The target is a transposase-like protein, possibly a single domain of it.

Target sequence: MVKEYHTSSSVSILIYHLVWVTKYRNKALDHETRRMLDRKIREILEENSCKAEALTVMPNHVHLEVAMPPWMSVTVLIKKLKGTTARWLFKQKPELREQFYHHHLWSPSYFARTVGNCSEETIKHYVETQWERPYK

Starting binder sequence: SKEIERKVAALTKEAKAAKTLDELYDAEDKLLDLVNETRGPDADLVAAAEDVVEAMIMEMEARENQ

Predicted structure:
């Protein structure tokens, strides 16, 4: 079941597919590093009230399908993810820094799109009940 | 908040005065720390400033690689 965010006045299901790449698309992320990044990304997401619905760390890029609360912007989240992981990883593996110029593990750009994967029954229920009967 | 606005303005000025990539990276690091320390509209403000500094870095990197 996908993550729902409830307030006293709303229910939201906000899923994004995010992709970002290493600087110059370097295939510098070995198996150990990819597992370290997987764990760290999940940690950062939890600290920010987000949930990884799917996460794959490839040798030169990351695919993340993330549930976000309505008060979190994609821009802020991606900067927290890129900035924290890059600085943390270079502390854990200083030798990796030699493959990247200064603090730039990641390229500055990213891809984002919404994922409309809320079930049709869920949407229909909310529309027909006009938000008077939220999910439990 | 007025405090975060002042910090962002100071870091943006620091980046605009930078003469080397190292100086730009220092300003970027401070902005990234600030993004991690802030929430809501304050974090949005800091993130926007970091985008500007990131563009400055990309421009300076491009000039140095020609």
């Amino acid at each position: 079941m996908v993550k729902e965010y409830h307030t006293s006045s709303s229910v939201s299901i906000l899923i994004y597919h995010l992709v970002w790449v290493t600087k110059y698309r370097n295939k510098a992320l070995d198996h150990e590093t990819r597992r370290m990044l997987d764990r760290k990304i999940r940690e950062i997401l939890e600290e920010n009230s987000c949930k990884a619905e799917a996460l794959t760390v490839m040798p030169n890029h990351v695919h993340l399908e993330v549930a976000m609360p309505p008060w979190m912007s994609v821009t802020v989240l991606i900067k927290k993810l890129k900035g924290t992981t890059a600085r943390w990883l270079f502390k854990q593996k200083p030798e990796l820094r030699e493959q990247f110029y200064h603090h730039h593990l990641w390229s500055p750009s990213y891809f984002a799109r919404t994922v409309g994967n809320c079930s049709e029954e869920t949407i229909k229920h909310y529309v027909e009940t006009q938000w008077e009967r939220p999910y439990k | 908040s007025k405090e975060i606005e002042r910090k962002v303005a100071a870091l943006t000025k620091e980046a605009k005065a930078a003469k080397t990539l190292d100086e730009l990276y220092d300003a970027e690091d401070k902005l990234l720390d600030l993004v991690n320390e802030t929430r809501g509209p304050d974090a949005d403000l800091v993130a926007a400033a970091e985008d500007v500094v990131e563009a400055m870095i990309m421009e300076m990197e491009a000039r140095e690689n020609q």

All structures and binding effects here are model predictions, so experiments might show something different.

## Positions 22, 27 and 58

Problem: What happens with serine in place of the binder's Asp22, valine in place of Ala27 and glutamine in place of Met58? Asp22 hydrogen-bonds to the target's His102, Met58 rests against its Pro108, and Ala27 makes no lasting contact.

Solution: Predicted affinity increases, and this variant becomes the baseline. Gln58 still meets Pro108, while Ser22 and Val27 stay off the target. The contacts don't explain the gain.

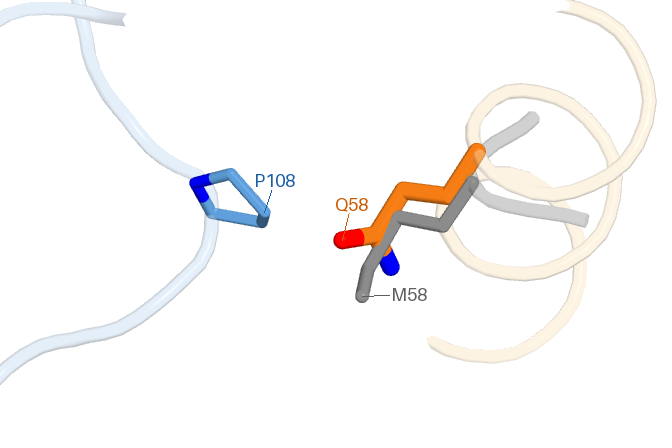
Glutamine in place of Met58 beside Pro108, with the old side chain gray, the new one orange and target residues blue. Throughout, dashed lines are the polar contacts of just the one model drawn; the discussion ignores those that don't recur across predictions.

## Positions 25, 28 and 64

Problem: Binder Tyr25 lies against the target's His102 and His104, Glu28 hydrogen-bonds to His104, and Glu64 has no steady partner. How do arginine, glutamine and isoleucine fare in their respective places?

Solution: Predicted affinity decreases sharply. Arg25 keeps only His104, which Gln28 merely grazes, and binder Glu54 loses its salt bridge to target Lys79. The histidine loop may prefer an aromatic ring and an acid.

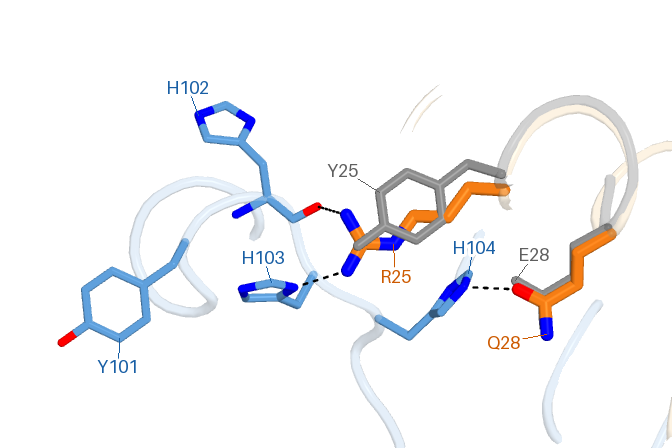
Arginine and glutamine in place of Tyr25 and Glu28, by target residues Tyr101 through His104.

## Positions 25, 28 and 57

Problem: What about valine in place of Tyr25, proline in place of Glu28 and valine in place of Ile57? All three original residues touch the target's His104.

Solution: There is a large decrease in predicted affinity, with no reliable binding arrangement. Shorter side chains probably cover the histidine poorly, and proline may distort the binder's second helix.

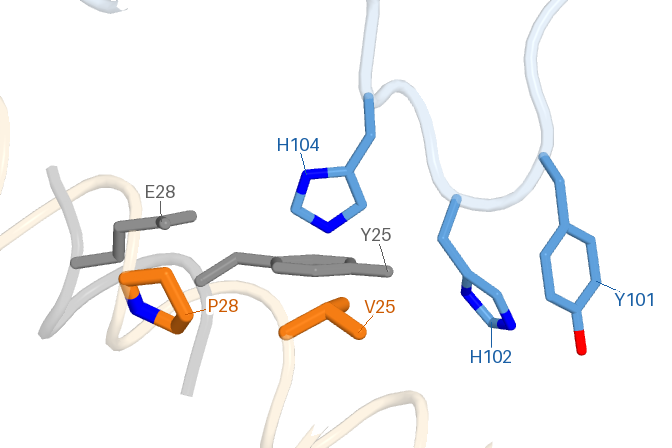
Valine and proline in place of Tyr25 and Glu28, near the target's Tyr101, His102 and His104.

## Positions 28, 29 and 64

Problem: Binder Glu28 and Asp29 hydrogen-bond to the target's His104 and His103, respectively, while Glu64 is unengaged. What follows from asparagine in place of Glu28, serine in place of Asp29 and glutamine in place of Glu64?

Solution: Predicted affinity decreases steeply. Asn28 and Ser29 hold no steady contact, and Gln64 only brushes target Tyr101. The shorter, neutral groups likely cannot sustain the acids' hydrogen bonds.

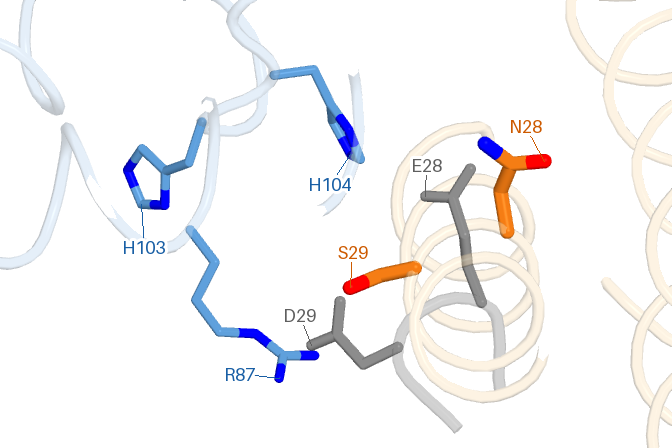
Asparagine and serine in place of Glu28 and Asp29, with the target's Arg87, His103 and His104.

## Positions 36, 47 and 54

Problem: How does the binder respond to lysine in place of Asn36, valine in place of Ala47 and serine in place of Glu54? Asn36 hydrogen-bonds to target Lys80 and Thr84, and Ala47 nestles against Val76 and Lys79. Glu54 pairs with Lys79 and touches Pro108.

Solution: Predicted affinity decreases greatly, and the binder's placement becomes uncertain. Adding positive charge and removing an acid probably suits this lysine-bearing surface poorly, and valine may crowd it.

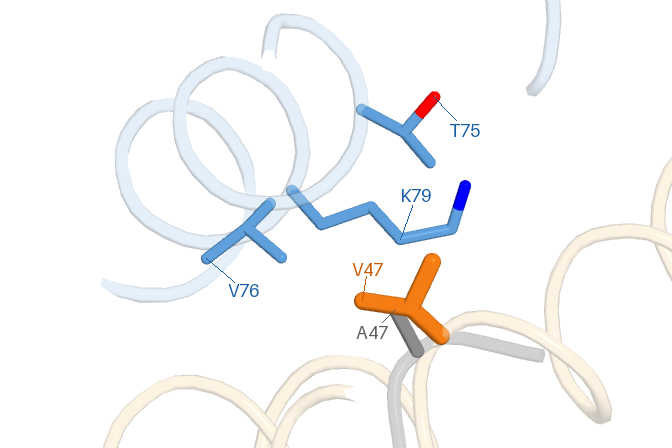
Valine in place of Ala47, beside the target's Thr75, Val76 and Lys79.

## Position 28

Problem: What does valine in place of Glu28 do alone? The glutamate hydrogen-bonds to the target's His104.

Solution: It decreases predicted affinity. Val28 hardly reaches His104, and binder Glu54's salt bridge to target Lys79 disappears, though new contacts form with target His102 and Lys80. Together with the other replacements here, this suggests that both glutamate's reach and its charge matter.

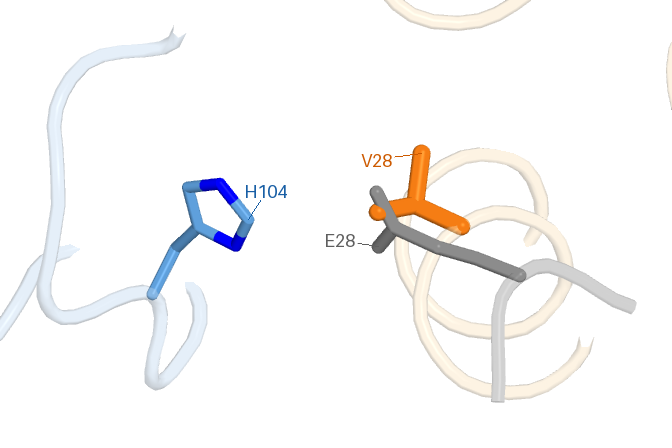
Valine in place of Glu28, next to the target's His104.

## Positions 36, 43 and 54

Problem: Binder Asn36 bonds to target Lys80 and Thr84, Ala43 touches Val76, and Glu54 meets Lys79 and Pro108. What if serine takes the place of Asn36, and aspartate that of both Ala43 and Glu54?

Solution: A large decrease in predicted affinity follows. Asp43 gains a salt bridge to Lys80, but Asp54 loses the one to Lys79, and Ser36 barely reaches its partners. Hydrogen bonds from binder Glu28 and Asp44 also vanish. Keeping the charge at 54 seems insufficient without the length.

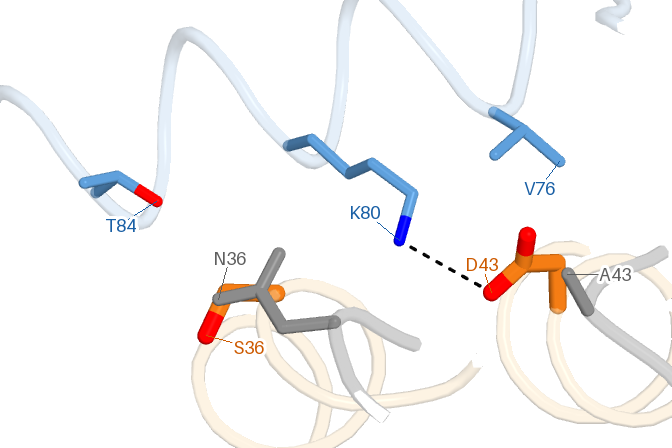
Serine and aspartate in place of Asn36 and Ala43, with the target's Val76, Lys80 and Thr84.

## Positions 8, 24 and 57

Problem: What comes of leucine in place of Val8, alanine in place of Leu24 and glutamate in place of Ile57? Only Ile57 steadily touches the target, at His104.

Solution: Predicted affinity is essentially unchanged, and the baseline stays. Glu57 still leans on His104 and adds a hydrogen bond, while other contacts come and go. Position 57 appears to tolerate a polar side chain.

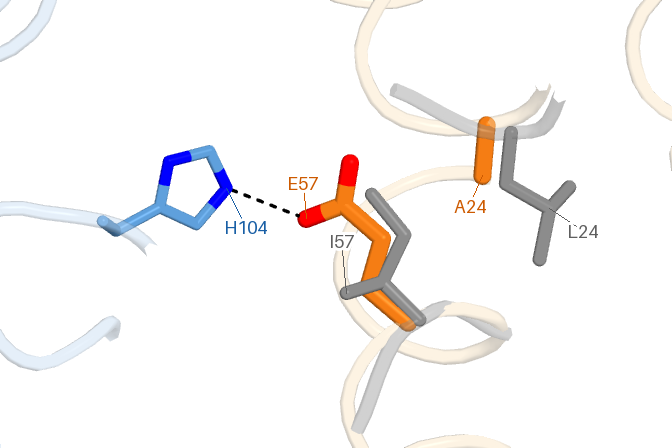
Glutamate and alanine in place of Ile57 and Leu24, with the target's His104.

## Positions 50, 54 and 61

Problem: Binder Glu50 and Glu54 form salt bridges with target Lys79, and Glu61 with Lys23. How do isoleucine, leucine and glutamine perform in their respective places?

Solution: Predicted affinity decreases dramatically, and no dependable complex emerges. Neutralizing this side of the third helix likely leaves the lysines without charge partners.

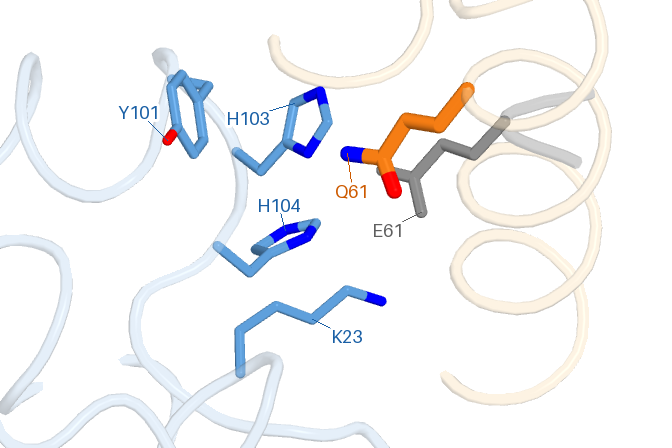
Glutamine in place of Glu61, with the target's Lys23, Tyr101, His103 and His104.

## Position 21

Problem: Binder Leu21 has no steady target contact. What does methionine do in its place?

Solution: Predicted affinity decreases. Met21 skims target His102, and binder Leu32 meets target Lys79, but binder Asp44 loses its hydrogen bond to target Ser73. The binder may shift, though the cause is unclear.

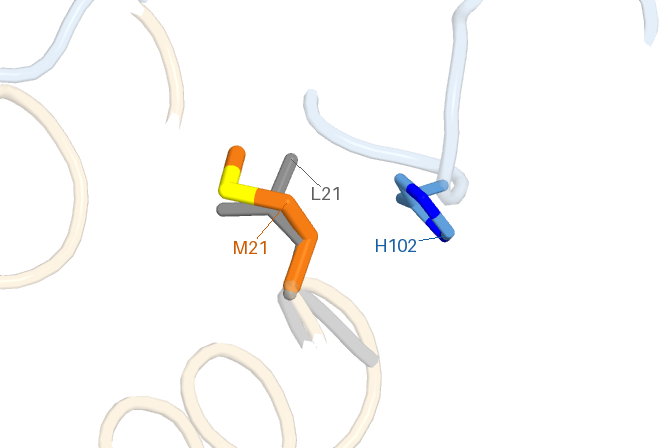
Methionine in place of Leu21 near target His102, with the old binder overlaid on the new pose.

## Positions 14, 51 and 52

Problem: What about glutamine in place of Glu14, serine in place of Asp51 and aspartate in place of Val52? Only Asp51 engages the target, through a salt bridge to Lys79.

Solution: Predicted affinity increases, making this the new baseline. Ser51 hydrogen-bonds to Lys79, and the other two stay off the target. With binder Glu50 and Glu54 already balancing that lysine, a small neutral partner may suffice, though no single replacement can be credited.

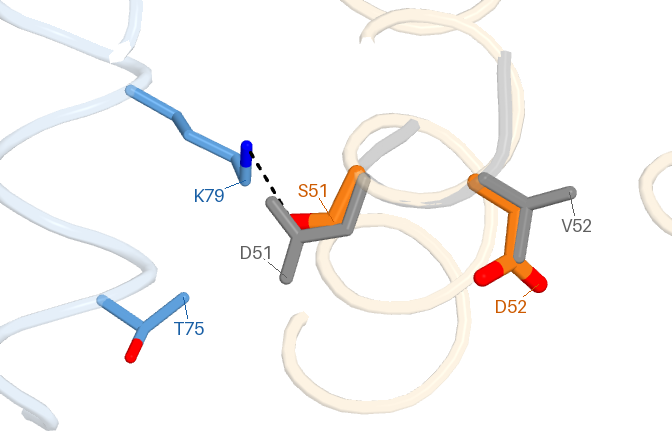
Serine and aspartate in place of Asp51 and Val52, near the target's Thr75 and Lys79.

## Positions 29, 33 and 51

Problem: Binder Asp29 now shares a backbone hydrogen bond with target Arg87, Asp33 forms a salt bridge with it, and Ser51 bonds to Lys79. What happens with isoleucine, leucine and alanine in their respective places?

Solution: Predicted affinity decreases heavily, leaving the binding mode unresolved. Nonpolar side chains presumably cannot satisfy either charged partner.

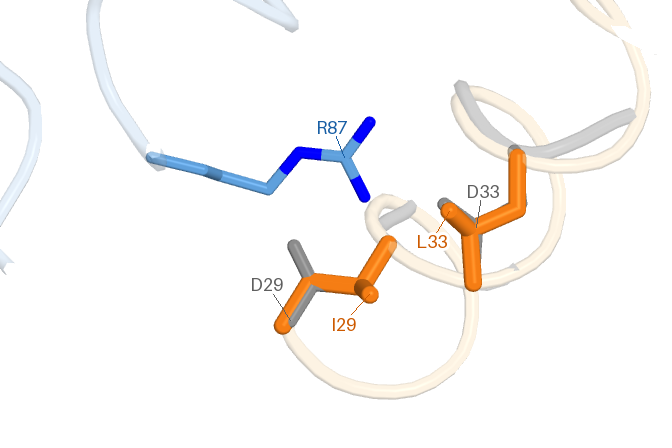
Isoleucine and leucine in place of Asp29 and Asp33 by target Arg87, overlaid on the earlier design's pose.

## Position 54

Problem: Binder Glu54 pairs with target Lys79 and rests on Pro108. What is the effect of proline in its place?

Solution: This alone causes a large decrease in predicted affinity, and no convincing pose remains. Proline removes the charge and probably kinks the third helix, so either could be responsible.

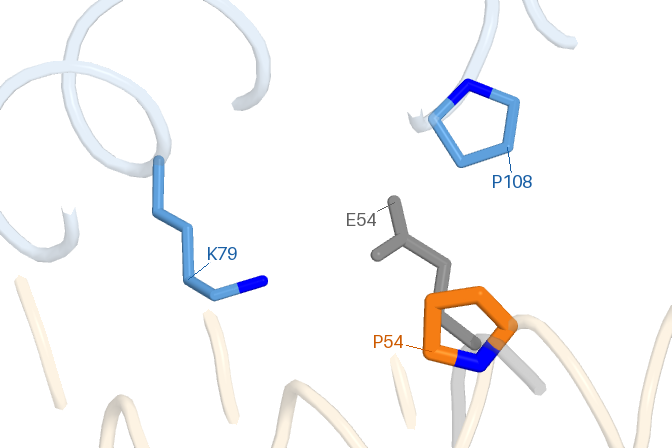
Proline in place of Glu54 by target Lys79 and Pro108, overlaid on the earlier design's pose.

## Position 35

Problem: Binder Val35 shares a backbone hydrogen bond with target Lys80. What is the effect of leucine in its place?

Solution: Predicted affinity increases greatly, and the variant becomes the baseline. Leu35 fits against the target's Val76, Lys79 and Lys80, and binder Asp29 gains a salt bridge to target Arg87. Leucine's extra reach likely lets it cover the valine and the lysines' hydrocarbon stems, and it generally suits helices better than valine does.

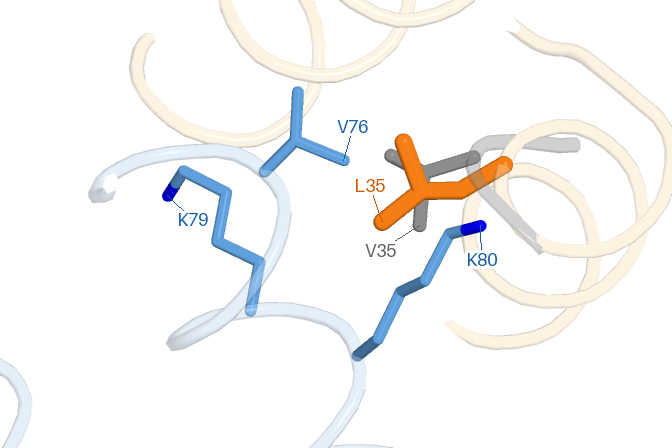
Leucine in place of Val35, with the target's Val76, Lys79 and Lys80.

## Positions 21, 33 and 47

Problem: Binder Leu21 now touches target His103, Asp33 pairs with Arg87, and Ala47 sits against Lys79. How do proline, methionine and serine fare in their respective places?

Solution: Predicted affinity decreases markedly. Ser47 keeps its contact, but Pro21 leaves His103 and Met33 touches Arg87 without a salt bridge. Binder Glu28 releases target His104, and binder Arg39 comes close to target Lys80. Lost pairing and charge repulsion may both contribute.

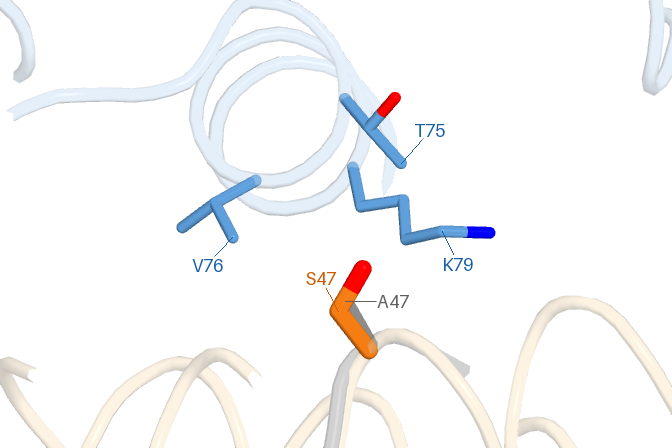
Serine in place of Ala47, beside the target's Thr75, Val76 and Lys79.

## Positions 29, 35 and 61

Problem: What about glutamate in place of Asp29, glutamine in place of Leu35 and leucine in place of Glu61? Asp29 pairs with target Arg87, Leu35 covers Val76, Lys79 and Lys80, and Glu61 meets Lys23 and His103.

Solution: Predicted affinity decreases substantially, with no trustworthy placement. Polar glutamine probably suits the greasy patch poorly, and leucine cannot pair with Lys23.

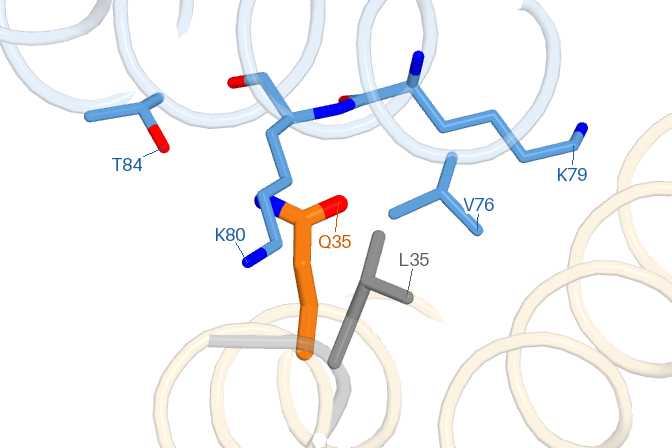
Glutamine in place of Leu35 by target Val76, Lys79, Lys80 and Thr84, overlaid on the earlier design's pose.

## What the target wants

The best design carries Gln14, Ser22, Val27, Leu35, Ser51, Asp52 and Gln58, and its predicted affinity is far above the starting binder's.

Final sequence: SKEIERKVAALTKQAKAAKTLSELYDVEDKLLDLLNETRGPDADLVAAAESDVEAMIQEMEARENQ

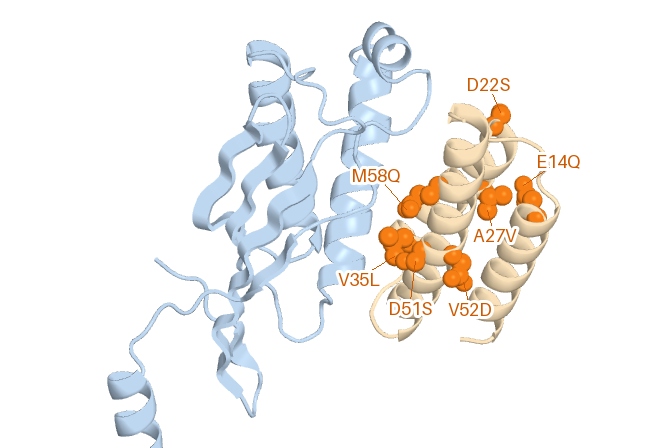
The final complex, with the target pale blue, the binder pale orange and side chains changed from the start as orange spheres.

The predictions favor a hydrophobic contact flanked by acids. Binder Leu35, the only gain traced to one replacement, covers the target's Val76, Lys79 and Lys80. Lys79 is also served by binder Glu50 and Glu54, with small Ala47 and Ser51 nearby. Binder Asp29 and Asp33 face target Arg87, and Glu61 faces Lys23. Against the target's His103 and His104, the predictions favor leucine at binder position 21, an aromatic ring at 25 and glutamate at 28, while 57 is more permissive.

They disfavor prolines in the contacting helices, shortening Glu28 or Glu54, and stripping acids from the interface, with Asp51 the exception. Much of this rests on grouped replacements, so individual preferences remain tentative.